# Minibinder variants against a HEPN domain-containing protein

The site on this HEPN domain-containing protein from Nitrososphaerota posed a mixed chemical problem. Its helices placed hydrophobic side chains among charged ones, next to a polar, arginine-bearing loop. A binder had to cover the nonpolar surface without stranding polar groups away from water.

Target sequence: MAKTIDPKKASGYVTKAENSLMMAKIALEKEAYDSAVMSSVHSSINALDALTTSEIGRRSSGQHPDVLSLIMGILTKEEHDIISKQFSTLLGMKNQSEYQPDLMSLKDAENAIKWAERILKMVKSKLKI

Starting minibinder, 63 residues: SVEERARRLVEFFREYRREKGEKGDAEYADRLAEEFLRIMEEYGLDEQVEVVRRLAAEEAAAQ

The two are predicted to dock like this:
């Protein structure tokens, strides 16, 4: 269930997204690829929560795919198509990491970080920071 | 603004319907659009949804 939230709280979500992305890069350096993927997913969740918090005063409430519906009116269709693919892929990697014993690869971690970086960059651009 | 977001949504759904409609999936595209609006209402974005529905009705009436 979604939470109404003060739009001024968006900066906290940006900071959380930046911190998670930093941790993902450290995890990559340490060859902890599952951790890198998970931190990249957390970064992207916080980044998109920052966007919806700032623009409409709402955040997803444990139903992370709902955020893609919330940002439809904030992004152009072109932007949304890109973000949807990247975020949905990240959520899929999170589910795979949680349900499968197989470890994430170096390539998985690199892609996750790249997509999380792109999502955060897009969010910062929309927030003009 | 609410109006600006609503216009983007109308355009979004129009483009989505166009892409899906090439395969005869216009009814499916309409169902998805309604589901997205329902999710927005669950998140308390009723004003945005109301504007979307008004703009869609105005477009239909102009034809």
């Amino acid at each position: 269930m979604a939470k109404t939230i003060d739009p001024k709280k968006a900066s906290g979500y940006v900071t959380k997204a930046e911190n998670s992305l930093m941790m993902a890069k450290i995890a990559l350096e340490k060859e902890a690829y599952d951790s890198a993927v998970m931190s990249s997913v957390h970064s992207s969740i916080n980044a998109l929560d920052a966007l919806t918090t700032s623009e409409i005063g709402r955040r997803s409430s444990g139903q992370h795919p709902d955020v893609l519906s919330l940002i439809m009116g904030i992004l152009t269709k072109e932007e949304h198509d890109i973000i949807s693919k990247q975020f949905s892929t990240l959520l899929g990697m999170k589910n795979q990491s949680e349900y499968q014993p197989d470890l994430m690869s170096l390539k998985d971690a690199e892609n996750a970080i790249k997509w999380a970086e792109r999502i955060l960059k897009m969010v910062k651009s929309k927030l003009k920071i | 603004s609410v109006e600006e977001r609503a216009r983007r949504l109308v355009e979004f759904f129009r483009e989505y319907r166009r892409e899906k409609g090439e395969k005869g999936d216009a009814e499916y595209a309409d169902r998805l659009a309604e589901e997205f609006l329902r999710i927005m209402e669950e998140y308390g974005l009723d004003e945005q949804v109301e504007v979307v529905r008004r703009l869609a009705a105005e477009e239909a009436a102009a034809q």

All structures and binding outcomes here were computed, not measured. Each variant carried mutations in the binder and was compared with the template, the best design up to that point.

## 1. p.Phe12Tyr and p.Tyr43Ala

Phe12, in binder helix 1, lay against target Met72, Lys77 and His80. Tyr43, in binder helix 2, touched target Arg59, Ser60 and Leu70 and hydrogen-bonded to Asp66 and, through backbone, Arg58. The predicted consequence was weakened binding. No reliable pose emerged. Losing the well-connected Tyr43 ring was a plausible cause, though the mutations were not separated.

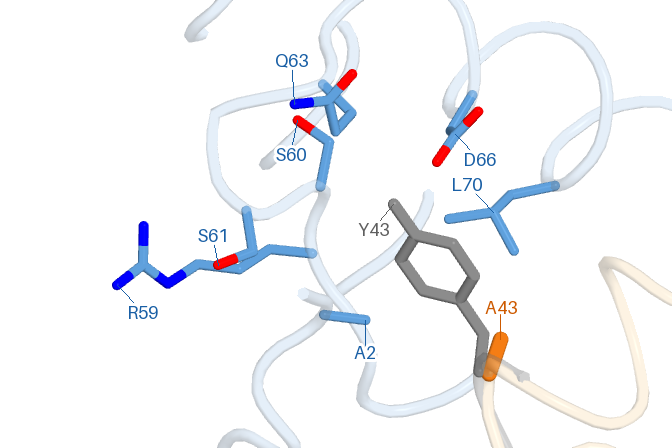
Binder p.Tyr43Ala (old side chain gray, new orange), overlaid on the template pose near target Arg59, Ser60, Asp66 and Leu70 (blue). These views use one predicted model apiece and draw its polar contacts as dashes; the discussion ignores those that don't recur across predictions.

## 2. p.Met40Thr and p.Tyr43Val

On binder helix 2, Met40 touched target Met72, while Tyr43 spanned the target's loop and Asp66. The variant's predicted affinity decreased, and its placement was uncertain. Both replacements were short and beta-branched, so lost reach or a less stable helix could have been responsible.

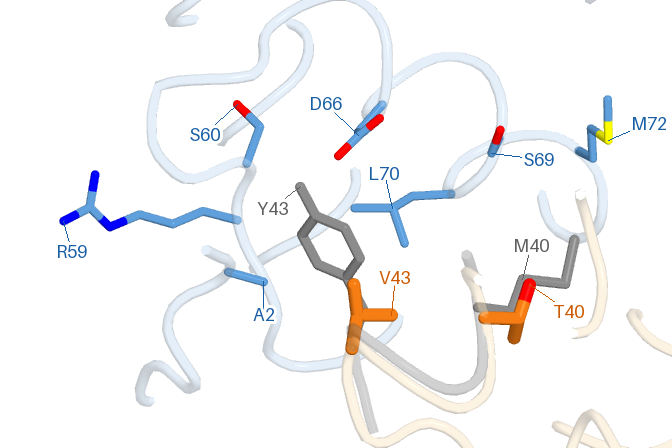
Binder p.Met40Thr and p.Tyr43Val, overlaid on the template pose near target Ser60, Asp66 and Met72.

## 3. p.Arg8Asn

Arg8, in binder helix 1, hydrogen-bonded to the backbone of target Ile74. The variant was expected to bind less tightly than the template. Its contacts could not be assigned, but asparagine was probably too short to reach the same backbone.

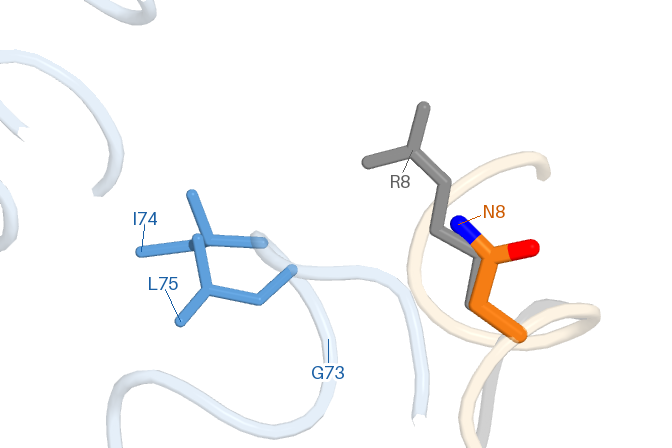
Binder p.Arg8Asn, overlaid on the template pose beside target Gly73, Ile74 and Leu75.

## 4. p.Met40Val

Logged p.Met40Val alone, at a binder position touching target Met72. Predicted affinity worsened, with no dependable model of the complex. Valine may have suited this stretch of helix less well than flexible, helix-favoring methionine.

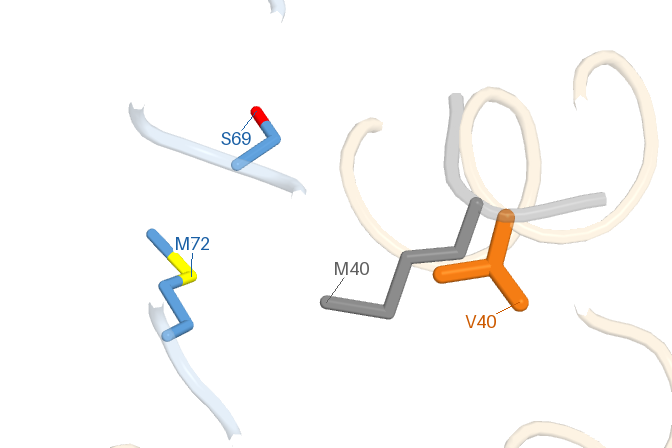
Binder p.Met40Val, overlaid on the template pose near target Ser69 and Met72.

## 5. p.Ile39Val

Ile39, in binder helix 2, rested against target Asp66 and Ser69. The valine form was predicted to perform worse than the template, and its pose was unresolved. Only one methylene group had been removed, which suggested that close packing mattered even against these polar residues.

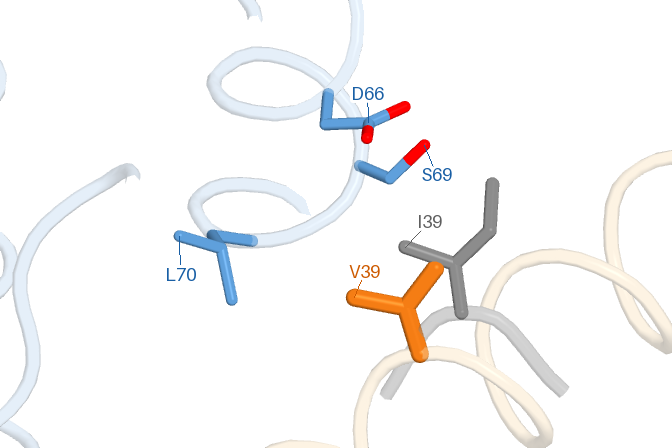
Binder p.Ile39Val beside target Asp66, Ser69 and Leu70.

## 6. p.Leu9Phe and p.Phe36Leu

Binder Leu9, in helix 1, contacted target Met72 and Gly73; binder Phe36, in helix 2, contacted target Ser69 and Met72. In summary, the pair was a predicted setback. No trustworthy contacts were obtained. Moving aromatic bulk from one helix to the other may have spoiled the fit around target Met72.

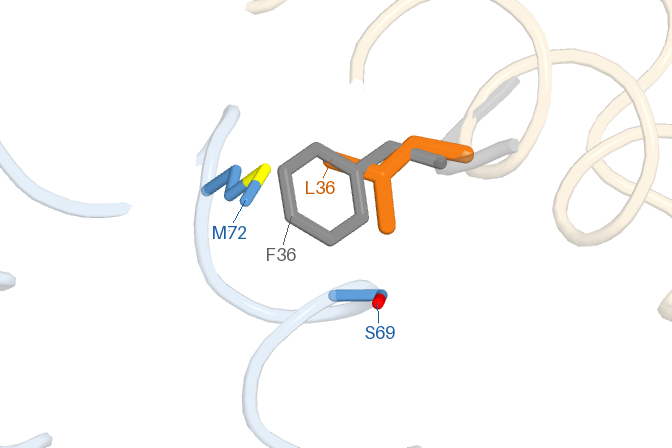
Binder p.Phe36Leu, overlaid on the template pose near target Ser69 and Met72.

## 7. p.Phe12Gln

The ring of binder Phe12 covered parts of target Met72, Lys77 and His80. The computed consequence of glutamine there was weakened binding, without a settled pose. A flexible amide probably could not replace the broad, flat surface those side chains had shared.

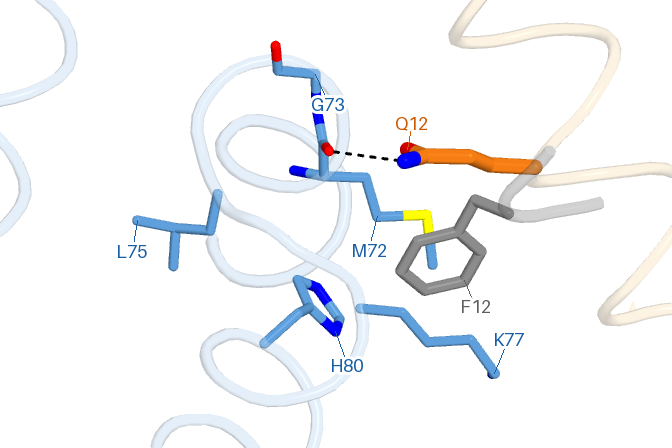
Binder p.Phe12Gln among target Met72, Lys77 and His80.

## 8. p.Phe13Tyr and p.Glu15His

In binder helix 1, Phe13 touched target Met72 and Glu15 lay against target Lys77. The variant's modelled affinity decreased, and it could not be placed reliably. Either a hydroxyl in nonpolar surroundings or the loss of negative charge beside the lysine could have accounted for this.

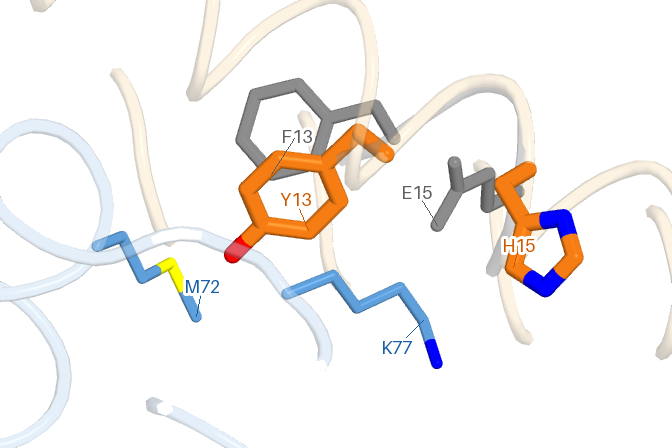
Binder p.Phe13Tyr and p.Glu15His, overlaid on the template pose near target Met72 and Lys77.

## 9. p.Leu9Tyr and p.Glu19Leu

Binder Leu9 met target Met72 and Gly73. Further along helix 1, Glu19 formed a salt bridge with target Lys77, close to the like charge of target Asp81. The variant was expected to bind less tightly than the template. Its geometry remained unclear; crowding at position 9 and the missing salt bridge were both possible causes.

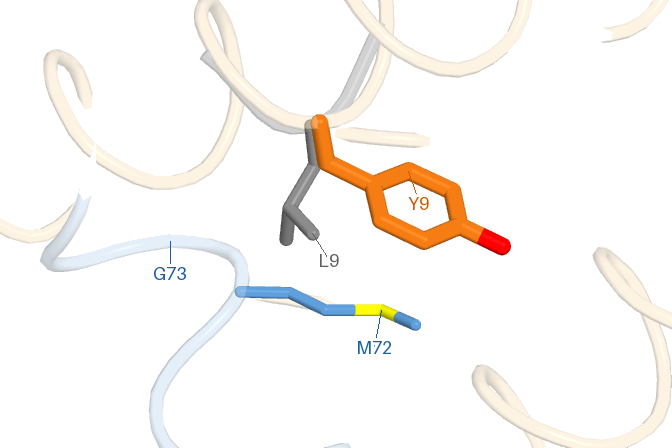
Binder p.Leu9Tyr, overlaid on the template pose beside target Met72 and Gly73.

## 10. p.Arg8Val and p.Glu19Gln

Logged mutations at binder Arg8, which bonded to the target Ile74 backbone, and binder Glu19, which paired with target Lys77. Computed affinity worsened, and the starting design remained the template. No convincing pose was found. Valine has no side-chain donor and glutamine no charge, so both polar links probably suffered.

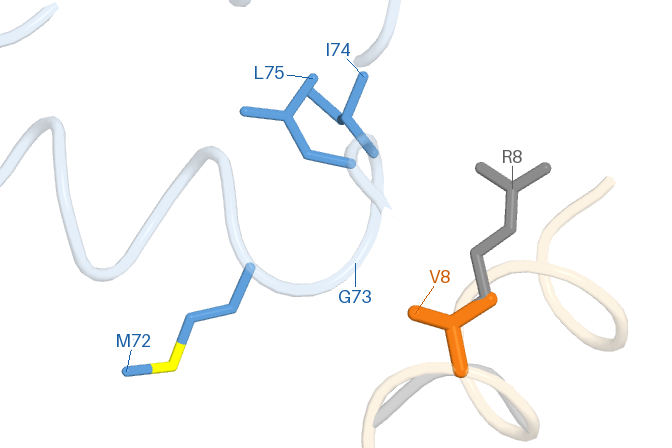
Binder p.Arg8Val, overlaid on the template pose near target Gly73 and Ile74.

## 11. p.Phe12Tyr and p.Phe36Val

Binder Phe12 touched target Met72, Lys77 and His80, and binder Phe36 touched target Ser69 and Met72. This form was predicted to perform far better than the template, and both mutations were carried forward.

Both new residues kept those partners, and Tyr12 added a hydrogen bond to target His80. Binder Tyr16 gained contact with target Lys77, while binder Met40 lost contact with target Met72. The new bond may have helped, and the smaller Val36 may have let the helices seat better, but their shares were unknown. Tyr12 had also appeared in variant 1, making p.Tyr43Ala the likelier liability there.

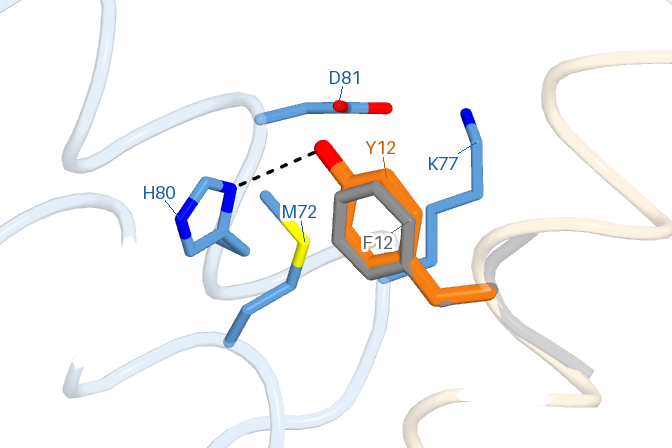
Binder p.Phe12Tyr among target Met72, Lys77, His80 and Asp81.

## 12. p.Met40Phe and p.Tyr43Met

In the new template, binder Met40 only grazed target Ser69. Binder Tyr43 contacted target Lys3, Ser60 and Leu70, with hydrogen bonds to Arg58, Ser61 and Asp66. The predicted consequence was greatly weakened binding, with no reliable placement. Methionine lacks tyrosine's ring and hydroxyl, a likely cost, although added bulk at position 40 may have contributed.

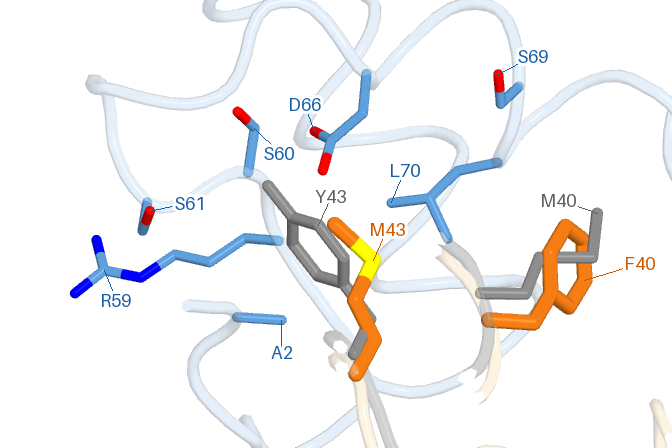
Binder p.Met40Phe and p.Tyr43Met near target Ser60, Ser61, Asp66 and Ser69.

## 13. p.Leu32Phe

Leu32, in binder helix 2, had no persistent contact with the target. The variant's predicted affinity increased, and it became the template. Phe32 reached target Met72, and binder Glu19 no longer sat close to target Asp81. The larger ring probably helped by enclosing the methionine more fully.

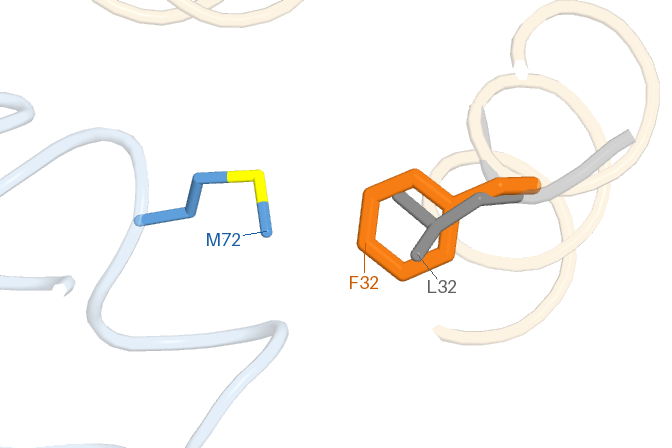
Binder p.Leu32Phe beside target Met72.

## 14. p.Glu19Tyr

Binder Glu19 still formed its salt bridge with target Lys77. The variant was expected to bind far less tightly than the template. New contacts could not be established, but this single mutation suggested that the charge mattered, consistent with the neutral replacements in variants 9 and 10.

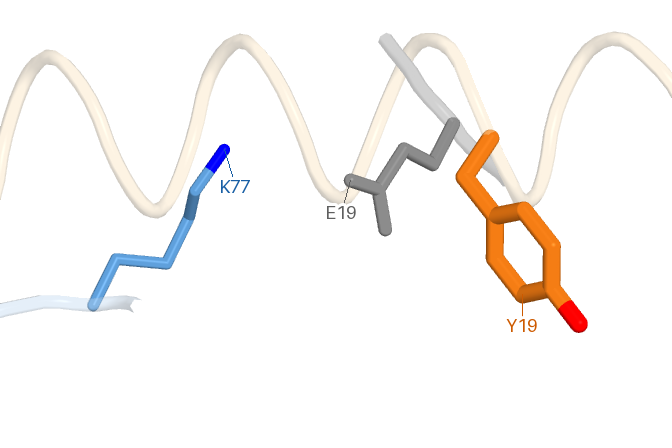
Binder p.Glu19Tyr beside target Lys77.

## 15. p.Val36Phe

Logged a return to phenylalanine at binder Val36, which touched target Ser69 and Met72. Predicted affinity worsened sharply, and the pose was indeterminate. This isolated a preference for valine over phenylalanine in this template. The ring probably crowded the interface, perhaps more so with binder Phe32 one turn away.

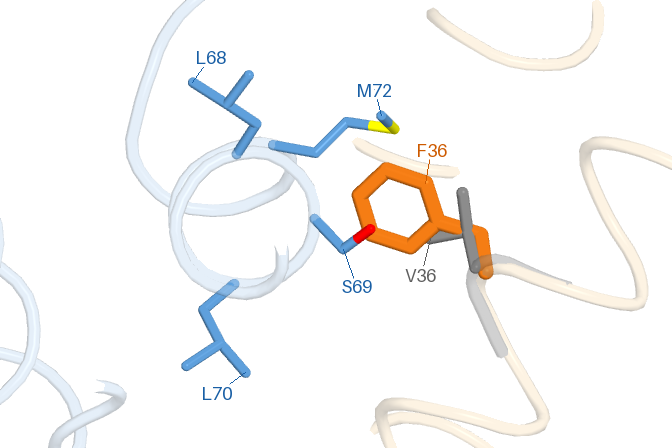
Binder p.Val36Phe, overlaid on the template pose near target Ser69 and Met72.

## 16. p.Val36Thr and p.Tyr43Met

Binder Val36 sat against target Ser69 and Met72, while binder Tyr43 engaged target Lys3, Arg58, Ser60, Asp66 and Leu70. This form was predicted to perform far worse than the template and gave no credible pose. Threonine may have been too polar beside target Met72, or the loss of tyrosine, shared with variant 12, may have sufficed.

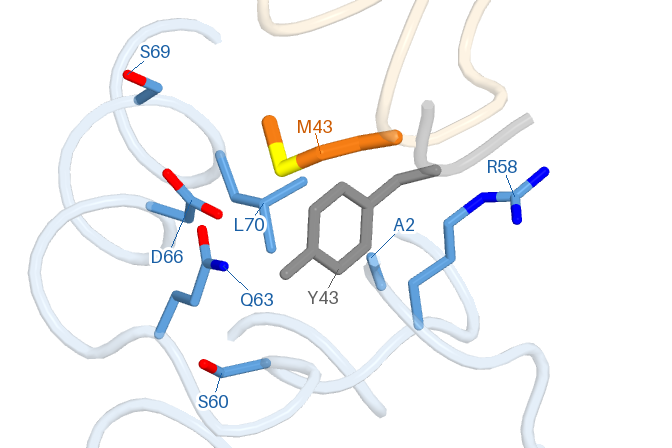
Binder p.Tyr43Met near target Arg58, Ser60, Asp66 and Leu70.

## 17. p.Leu9Val and p.Asp25Leu

Binder Leu9 touched target Met72 and Gly73; Asp25, in binder helix 2, made no lasting target contact. In summary, the pair was a predicted improvement, and both mutations were kept.

Val9 retained only target Met72, and Leu25 gained no steady partner. Binder Tyr43 regained contact with target Arg59 and a hydrogen bond to the target Ser61 backbone, while binder Glu19 again approached target Asp81. Contacts at the mutated positions did not explain the gain. A small shift in seating or a more stable helix 2 was possible, and neither mutation could be credited alone.

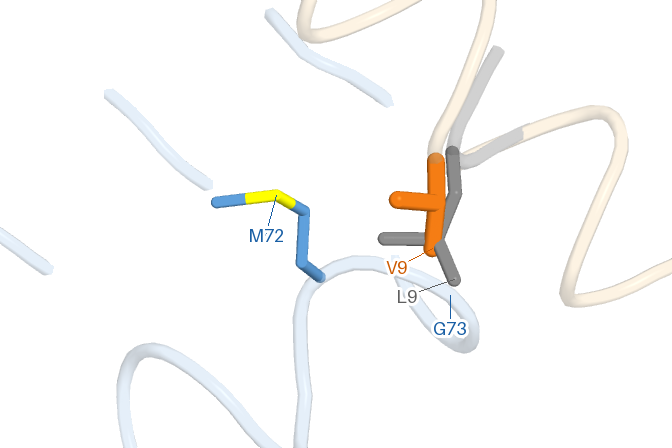
Binder p.Leu9Val beside target Met72 and Gly73.

## The resulting design

Variant 17 was the best overall and was predicted to bind far better than the starting design. It carried p.Leu9Val, p.Phe12Tyr, p.Asp25Leu, p.Leu32Phe and p.Phe36Val, and its interface was modelled with confidence.

Final sequence: SVEERARRVVEYFREYRREKGEKGLAEYADRFAEEVLRIMEEYGLDEQVEVVRRLAAEEAAAQ

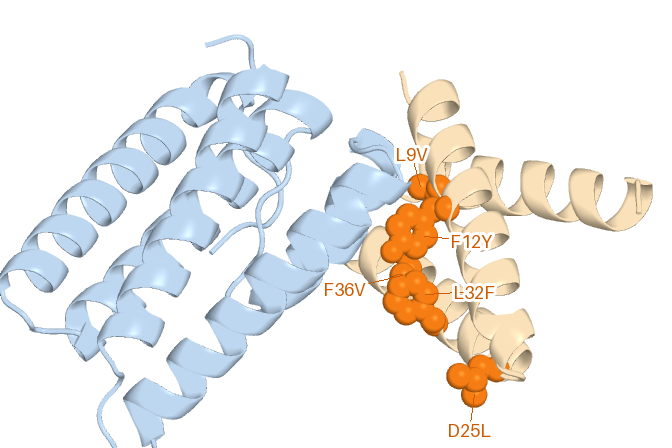
The final complex, with the target pale blue, the binder pale orange and side chains that differ from the start as orange spheres.

## What this target wants from a binder

The predictions favored a fitted hydrophobic cluster around target Met72, built from binder positions 9, 12, 13, 32 and 36. The best arrangement had aromatic rings at 12, 13 and 32 and compact valines at 9 and 36. Single mutations supported the rings at 12 and 32 and the valine at 36. The evidence for positions 9 and 13, and for the Tyr12 hydroxyl that bonded to target His80, came only from paired mutations.

Around that cluster, the predictions favored a long hydrogen-bond donor, arginine, at binder position 8 for the target Ile74 backbone, and glutamate at 19 for target Lys77, despite target Asp81 nearby. On binder helix 2, they favored isoleucine at 39, methionine at 40 and tyrosine at 43, whose ring and hydroxyl suited target Asp66 and the adjoining loop. Every variant lacking Tyr43 fared worse, although each carried a second mutation.

The predictions argued against shortening binder positions 8, 39 or 40, removing the ring at 12 or the charge at 19, and placing a bulky ring at 36 or, less certainly, at 9.